# Variants of an antibody Fv against eIF3m

The target was eukaryotic translation initiation factor 3 subunit M (eIF3m) from Schizosaccharomyces pombe.

Target sequence: DDEQSFAFLLEAVKMDNSTADEAVRELVQRAVNSPKYFFFDDIVTLPPVQQLEQSTLQLLGILSGGMTDDYVSWVAENHAHCQHQKFDEDAIARKMKLLTIASLATQAPNNTLSYGDVAKSLKIDENEVELWIIDVIRAGLVEGRMSQLTKTLSIHRSSY

Starting Fv, numbered sequentially along each chain: VH: EVTLKESGPALVKPTQTLTLTCTFSGFSLSDRLVAVGWIRQPPGKALEWLANIHFNDDKYYNPSLKNRLTISKDTSKNQVVLTMTNMDPVDTATYYCARLDAGYMDVWGQGTMVTVSS VL: DIQMTQSPSSLSASVGDRVTITCLASEDIMSLLAWYQQKPGKAPKLLIYAASSLQSGVPSRFSGSGSGTDYTLTISSLQPEDFATYYCQQSYTIPRTFGGGTKVEIK

Predicted complex (target, then binder):
């Protein structure tokens, strides 16, 4: 089970600051490529991870606190790095959009996030916004209610 | 309309530090996804990429010129500054700044000729 | 560093001719390639990005093709204003590198 082996690997790296470089790199690769893993503060703060090269650390920083635009800018300079590290650029782009919505939701005034603000932040057409919000709710990052009448998401809870 | 303009000294002596300023309009480095870069071209020769700086202050440099280049930005002034230390006659070139969109240089300044001579 | 080798270094052609310029990368650059046009005394102008995508405002007689290490710029019917030097440039890895240029002269 890939989820169980990832959890085992993460726990092993957490427990041993001298974890071999190959295992640390595998942990990072699996985390960034996974459609199910979102909490990169848990990874970026690990001492063996902090020893990785600057390009990887930049990506993990973006995943832990950045927005979609930070990733798009980073990948434009790091295509070769992604190829060498086997980072799936498209999977990470999708993850960044979900994380961006979660960030916007956490900061939304009056717990109300407009579809316009989402579209602007993700650089997408407003008619695509509801599909992305459904995905972010399915990922467990946000709990709330969509309204087509007001073109808003009323936020009940955000985990991010 | 997007424009960029380079400014700086036309003549620099060997060992001196060159400071070039790119002043641009029609976009801002507070606009996310934007970067500004520097490229040079010695007379009659091919183009050479030097450095670029992104809206979020991430910086990238040509490794062959490491320790000689520093790039910075002043978003409020719409300026990007390149500093190049220890100039040599081989650094004589036209220096261009350019906007990068998705990693490609889509709008260029007119260029400024810098001659390094004693 | 990835070396970009352009050929030919120069060519002469008549108005109306089909012109082909090639660019060979020293390793696979995943179609992350641009073509620029530079007229004497002027800054370069972006023509093609991502190997085959035409930049806005560029005439449709310009086209790009290729993948892997081999790339081509084609001008389907050469016009007098196309007299220029053409450069390819890879954006796959740092440092960004340019080809040596191809000078196109009108007969």
């Amino acid at each position: 089970d890939d989820e169980q082996s990832f959890a085992f690997l993460l726990e092993a790296v957490k427990m041993d600051n001298s974890t071999a470089d190959e295992a640390v790199r595998e942990l990072v690769q699996r985390a960034v490529n996974s459609p199910k893993y979102f909490f990169f503060d848990d990874i970026v703060t690990l001492p063996p991870v902090q020893q990785l090269e600057q390009s990887t650390l930049q990506l993990l920083g973006i995943l832990s606190g950045g927005m979609t635009d930070d990733y798009v800018s980073w990948v434009a300079e790091n295509h070769a790095h992604c190829q060498h590290q086997k980072f799936d650029e498209d999977a990470i782009a999708r993850k960044m959009k979900l994380l961006t919505i979660a960030s916007l939701a956490t900061q939304a005034p009056n717990n109300t996030l407009s579809y316009g603000d989402v579209a602007k932040s993700l650089k997408i057409d407003e008619n695509e916004v509801e599909l992305w919000i459904i995905d972010v709710i399915r990922a467990g990052l946000v709990e709330g209610r969509m309204s087509q009448l007001t073109k808003t998401l009323s936020i009940h809870r955000s985990s991010y | 309309e997007v424009t960029l303009k380079e400014s700086g000294p036309a003549l620099v002596k060997p060992t001196q530090t060159l400071t070039l300023t790119c002043t641009f309009s029609g976009f801002s480095l507070s606009d996310r996804l934007v970067a500004v870069g520097w490229i040079r071209q010695p007379p009659g020769k091919a183009l050479e990429w030097l450095a670029n700086i992104h809206f979020n202050d991430d910086k990238y440099y040509n490794p062959s010129l490491k320790n000689r280049l520093t790039i910075s930005k002043d978003t409020s002034k719409n300026q990007v500054v390149l500093t190049m230390t220890n100039m040599d006659p081989v650094d004589t070139a036209t220096y261009y700044c350019a906007r990068l969109d998705a990693g490609y240089m889509d709008v260029w300044g007119q260029g400024t000729m810098v001659t390094v001579s004693s | 560093d990835i070396q970009m080798t352009q050929s030919p270094s120069s060519l002469s052609a008549s108005v109306g001719d089909r012109v082909t310029i090639t660019c060979l990368a020293s390793e696979d650059i995943m179609s992350l390639l641009a073509w620029y046009q530079q007229k004497p005394g002027k800054a370069p102008k972006l023509l093609i990005y991502a190997a085959s995508s035409l930049q806005s405002g560029v005439p449709s007689r310009f086209s790009g093709s290729g993948s892997g290490t081999d790339y081509t710029l084609t001008i389907s019917s050469l016009q007098p204003e196309d007299f220029a030097t053409y450069y390819c440039q890879q954006s796959y890895t740092i440092p960004r590198t340019f080809g040596g240029g191809t000078k196109v002269e009108i007969k």

All structures and binding outcomes here were computed predictions, not measurements.

## VH H54S + VL M30H

In the starting design, which served as the first baseline, VH H54 hydrogen-bonded to target S73 and E77 and lay against E77, while VL M30 touched target Q83. The pair of mutations was predicted to render the Fv far less potent at binding, and was dropped. No reliable pose emerged. Serine may have been too short to keep the histidine's bonds, although the two mutations were not separated.

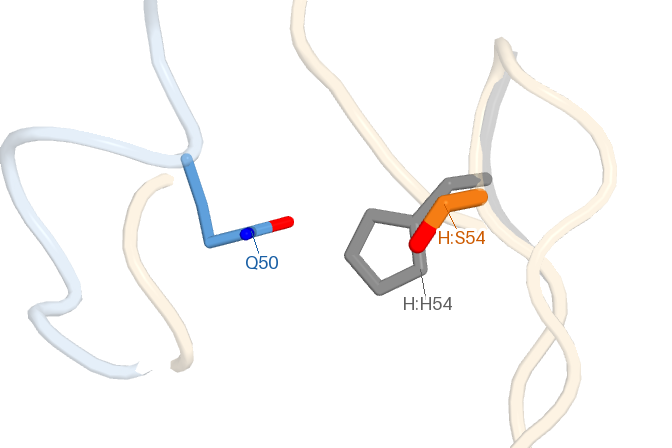
VH H54S near target Q50, with the old binder laid onto the new pose, the old side chain in gray, the new in orange and the target in blue. These views use one predicted model apiece and draw its polar contacts as dashes; some don't hold up in repeat predictions, and the text doesn't count them.

## VH R32H + VH Y60M

VH R32 formed salt bridges with target D69 and D70, and VH Y60 rested against target E77. The Fv with both mutations was modelled as a much weaker hit than the baseline, which stayed. Its placement was uncertain. Histidine is mostly uncharged at neutral pH, so lost salt bridges were a plausible cause, as was the missing tyrosine ring.

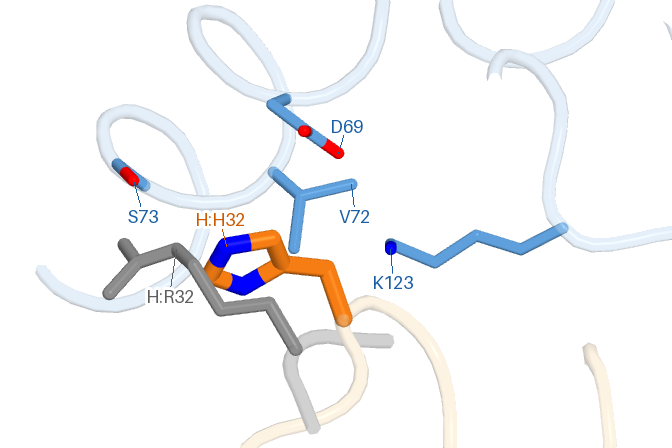
VH R32H with target D69, V72, S73 and K123, the old binder overlaid on the new pose.

## VH L33R

VH L33 made contact with target D69, V72 and K123. Taken alone, L33R was predicted to bind more tightly, and it became the baseline. The arginine still lay against D69 and V72 and added a salt bridge to D69. That pairing probably outweighed the lost contacts with K123 and between VH F55 and target D69, as well as the approach of VH D31 to the like-charged D69.

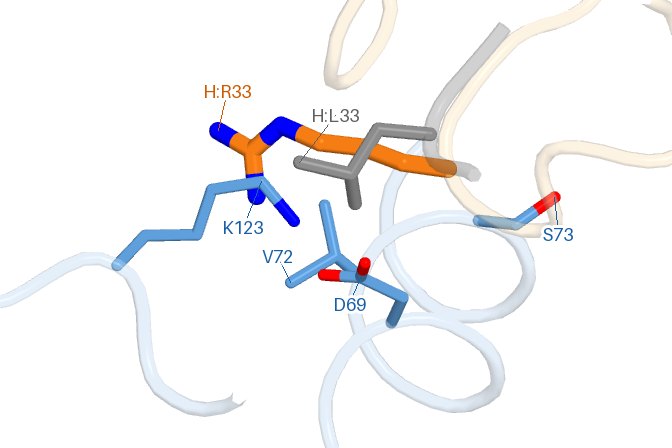
VH L33R with target D69, V72, S73 and K123.

## VH H54N

VH H54, still hydrogen-bonded to target S73 and E77, was now mutated alone. H54N was computed to be highly detrimental to binding and was not kept. The variant had no dependable pose. Asparagine can also form hydrogen bonds, so the site appeared to need histidine's reach or ring shape as well as its polarity.

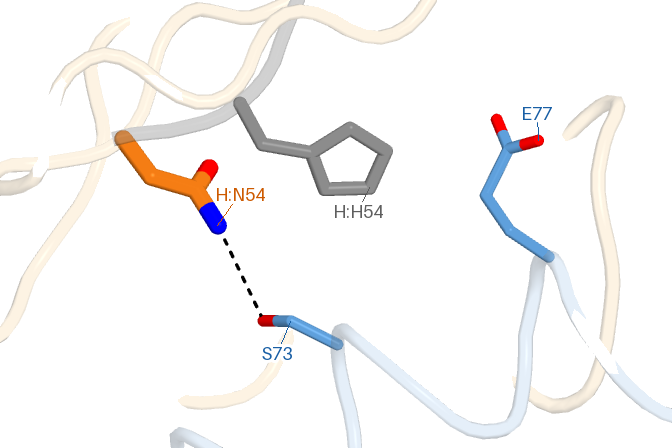
VH H54N with target S73 and E77.

## VL L32R

VL L32, in CDR-L1, sat against target H79. The prediction flagged L32R as a possible affinity gain, and it joined VH L33R in the baseline. The arginine kept that contact, hydrogen-bonded to H79 and formed a salt bridge with target E89. Its long stem probably stood in for leucine while its charged tip reached polar partners.

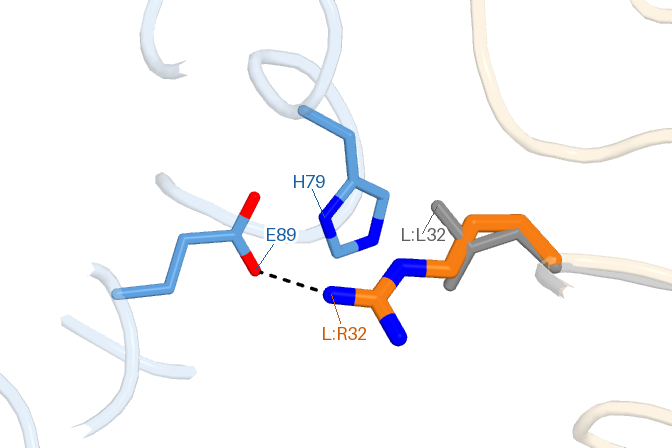
VL L32R with target H79 and E89.

## VL R32Q + VL I94Y

VL R32 engaged target H79 and E89, whereas VL I94 only grazed target E77. The complex bearing both mutations was expected to be far looser than with the baseline, and neither was kept. No trustworthy contacts could be read. Glutamine cannot form a salt bridge and tyrosine may have crowded the interface, so either could have been responsible.

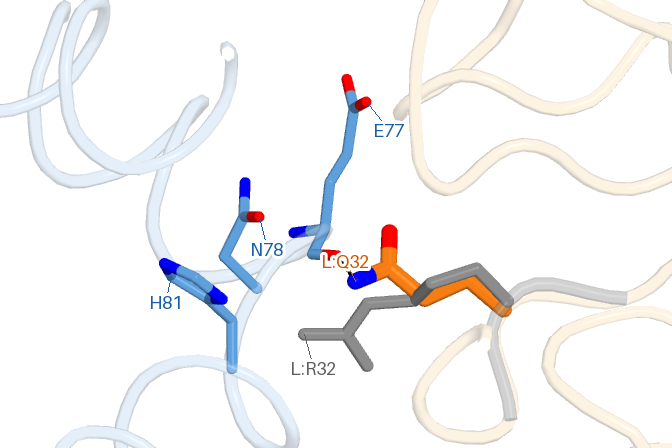
VL R32Q with target E77, N78 and H81, the old binder overlaid on the new pose.

## VH F55E + VL R32T

VH F55 lightly brushed target D70 and S73, and VL R32 held target H79 and E89. These mutations were predicted to make the Fv a less potent binder, so the baseline stood. VH E55 found no stable partner, VL T32 touched H79 without the hydrogen bond or the E89 salt bridge, and VH R32 lost its packing against target D69. Removing a positive charge and adding a negative one probably suited this acidic surface poorly.

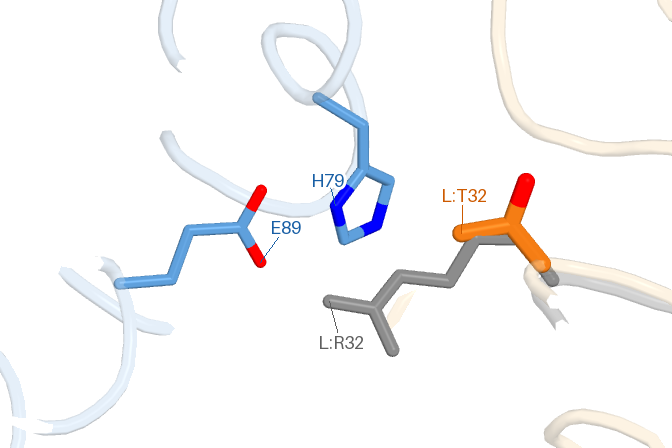
VL R32T with target H79 and E89.

## VH F55M + VL Y92Q

VH F55 had only marginal contact with target D70 and S73. VL Y92 lay across target H79, A80 and Q83, with a backbone hydrogen bond to A80. The variant was modelled as a comparable hit to the baseline and was not adopted. VH M55 made no lasting contact, VL Q92 hydrogen-bonded to Q83, and VL R32 lost its hydrogen bond to H79. The new bond may have offset the losses.

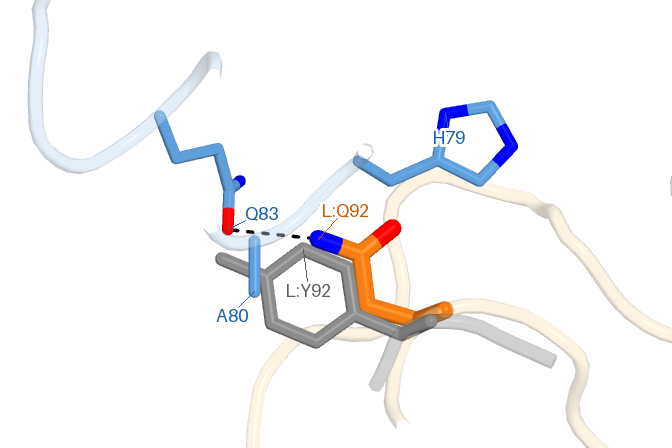
VL Y92Q with target H79, A80 and Q83.

## VH F55W + VH A102L

VH F55 skimmed target D70 and S73, and VH A102, in CDR-H3, scarcely reached target V72 and A76. Taken together, the mutations gave tighter predicted binding, and both entered the baseline. VH W55 lay against the target loop at G65 and G66 and hydrogen-bonded to D70. VH L102 contacted target T68, D69 and K123, with a backbone hydrogen bond to D69.

The pose also changed: VH R33 now paired with target D117, and VL R32 was no longer among the main contacts. The larger side chains probably filled space better in this arrangement, but neither could be credited alone.

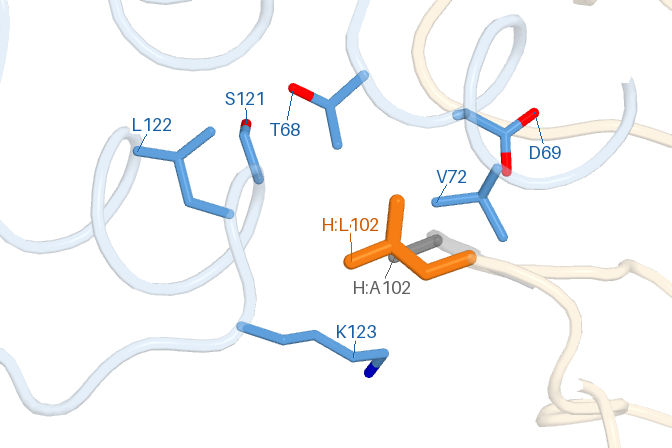
VH A102L with target T68, D69, V72, S121, L122 and K123, the old binder overlaid on the new pose.

## VH R33N

Besides its salt bridge to target D117, VH R33 touched target L104 and hydrogen-bonded to S121. R33N was predicted to be detrimental to binding, and arginine stayed. The pose shifted, with VH N33 contacting target D69 and V72 and hydrogen-bonding to D69. A short, neutral amide presumably could not replace the link to D117.

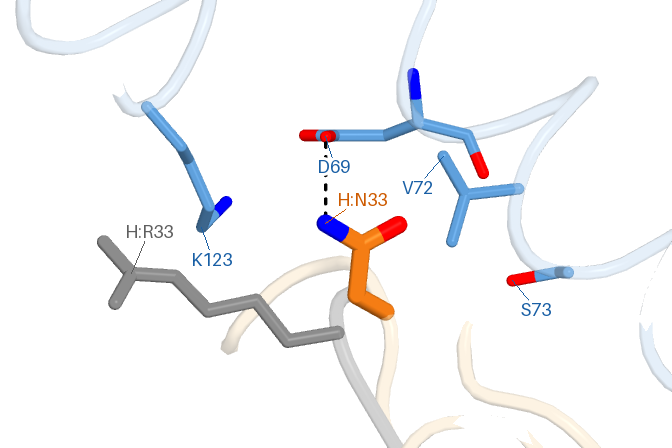
VH R33N with target D69, V72, S73 and K123, the old binder overlaid on the new pose.

## VH R33G

This mutation removed the VH side chain that reached target L104, D117 and S121. Modelling flagged a possible affinity loss, leaving the baseline unchanged. In an altered pose, VH G33 had only faint contact with target D69, S73 and K123. As with asparagine, the likely deficit was arginine's length and charge.

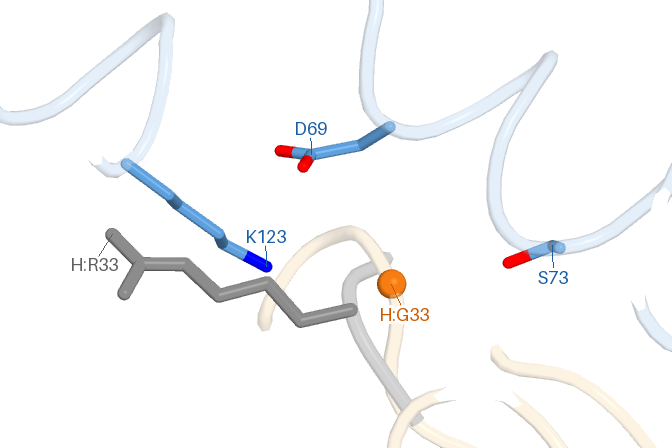
VH R33G with target D69, S73 and K123, the old binder overlaid on the new pose.

## VL T93V

VL T93, in CDR-L3, rested against target H79. The complex bearing T93V was computed to be much looser than with the baseline, so threonine was retained. The Fv sat differently, with VL V93 against target A80. Valine only exchanges a hydroxyl for a methyl, and the contacts did not explain so large an effect.

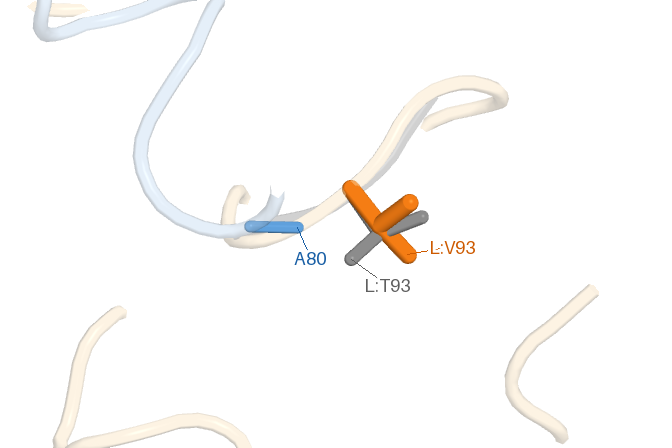
VL T93V with target A80, the old binder overlaid on the new pose.

## VH Y104W

VH Y104, in CDR-H3, lay against target K123. Y104W was predicted to leave the Fv far less potent at binding than the baseline, and was discarded. The variant could not be placed reliably. The bulkier indole may not have fitted, or the tyrosine hydroxyl may have mattered.

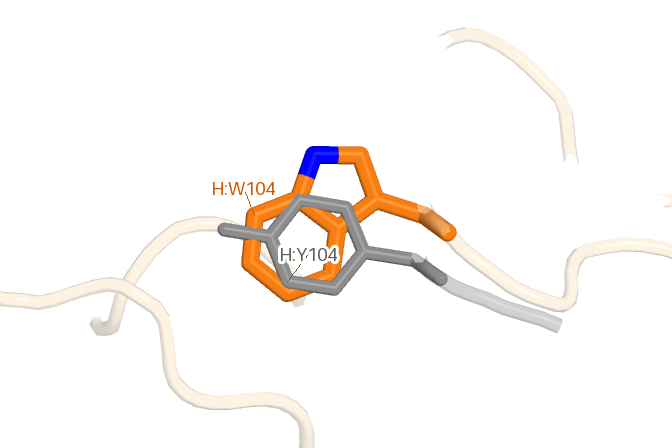
VH Y104W, the old binder overlaid on the new pose, with no target residue close enough to draw.

## VL Y92S

VL Y92 contacted target H79 and made a backbone hydrogen bond to it. The Fv with Y92S was modelled as a far weaker hit, and the baseline held. The pose changed, leaving VL S92 in slight contact with target H79 and A80. Serine was probably too small to hold this edge. The longer glutamine had been tolerated, though in the earlier pose and alongside another mutation.

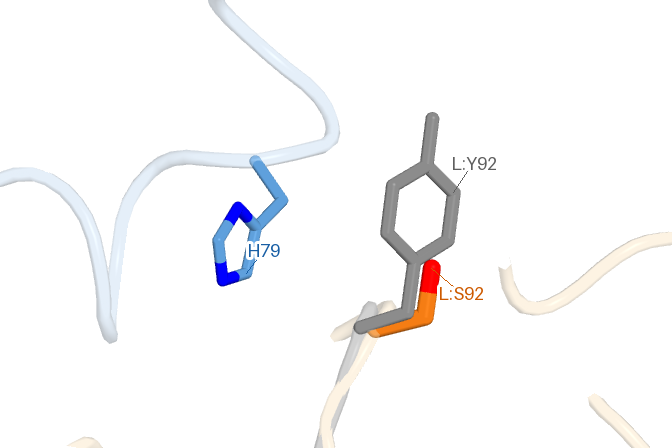
VL Y92S with target H79, the old binder overlaid on the new pose.

## VH L33R + VH F55W + VH A102L + VL L32R

The best design carried these four mutations. Its predicted binding was far better than that of the start, and its interface was modelled with confidence.

Final sequence: VH: EVTLKESGPALVKPTQTLTLTCTFSGFSLSDRRVAVGWIRQPPGKALEWLANIHWNDDKYYNPSLKNRLTISKDTSKNQVVLTMTNMDPVDTATYYCARLDLGYMDVWGQGTMVTVSS VL: DIQMTQSPSSLSASVGDRVTITCLASEDIMSRLAWYQQKPGKAPKLLIYAASSLQSGVPSRFSGSGSGTDYTLTISSLQPEDFATYYCQQSYTIPRTFGGGTKVEIK

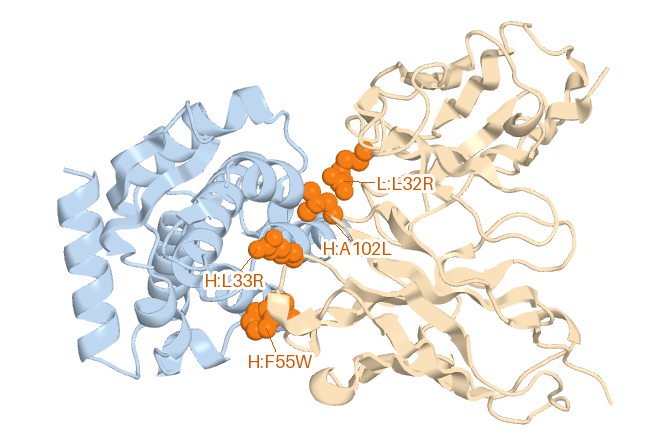
The whole final complex, with the target in pale blue, the binder in pale orange and side chains that differ from the start as orange spheres.

The predictions favored hydrogen-bonding partners for the target's acidic helical face, notably histidine at VH 54, which in the final pose bonded to D69, D70 and S73. VH Y60 and VL R96 also met target S73. Around that center, they favored arginine at VH 33 for target D117 and S121, tryptophan at VH 55 together with leucine at VH 102, and tyrosine at VH 104 beside target K123, which also paired with VH D101.

On VL, the preferred residues against target H79 were tyrosine at 92 and threonine at 93. Arginine at VL 32 helped in the earlier pose, but its value in the final one was untested. The predictions argued against shortening VH 33 or VH 54, enlarging VH 104 to tryptophan, and placing serine at VL 92 or valine at VL 93.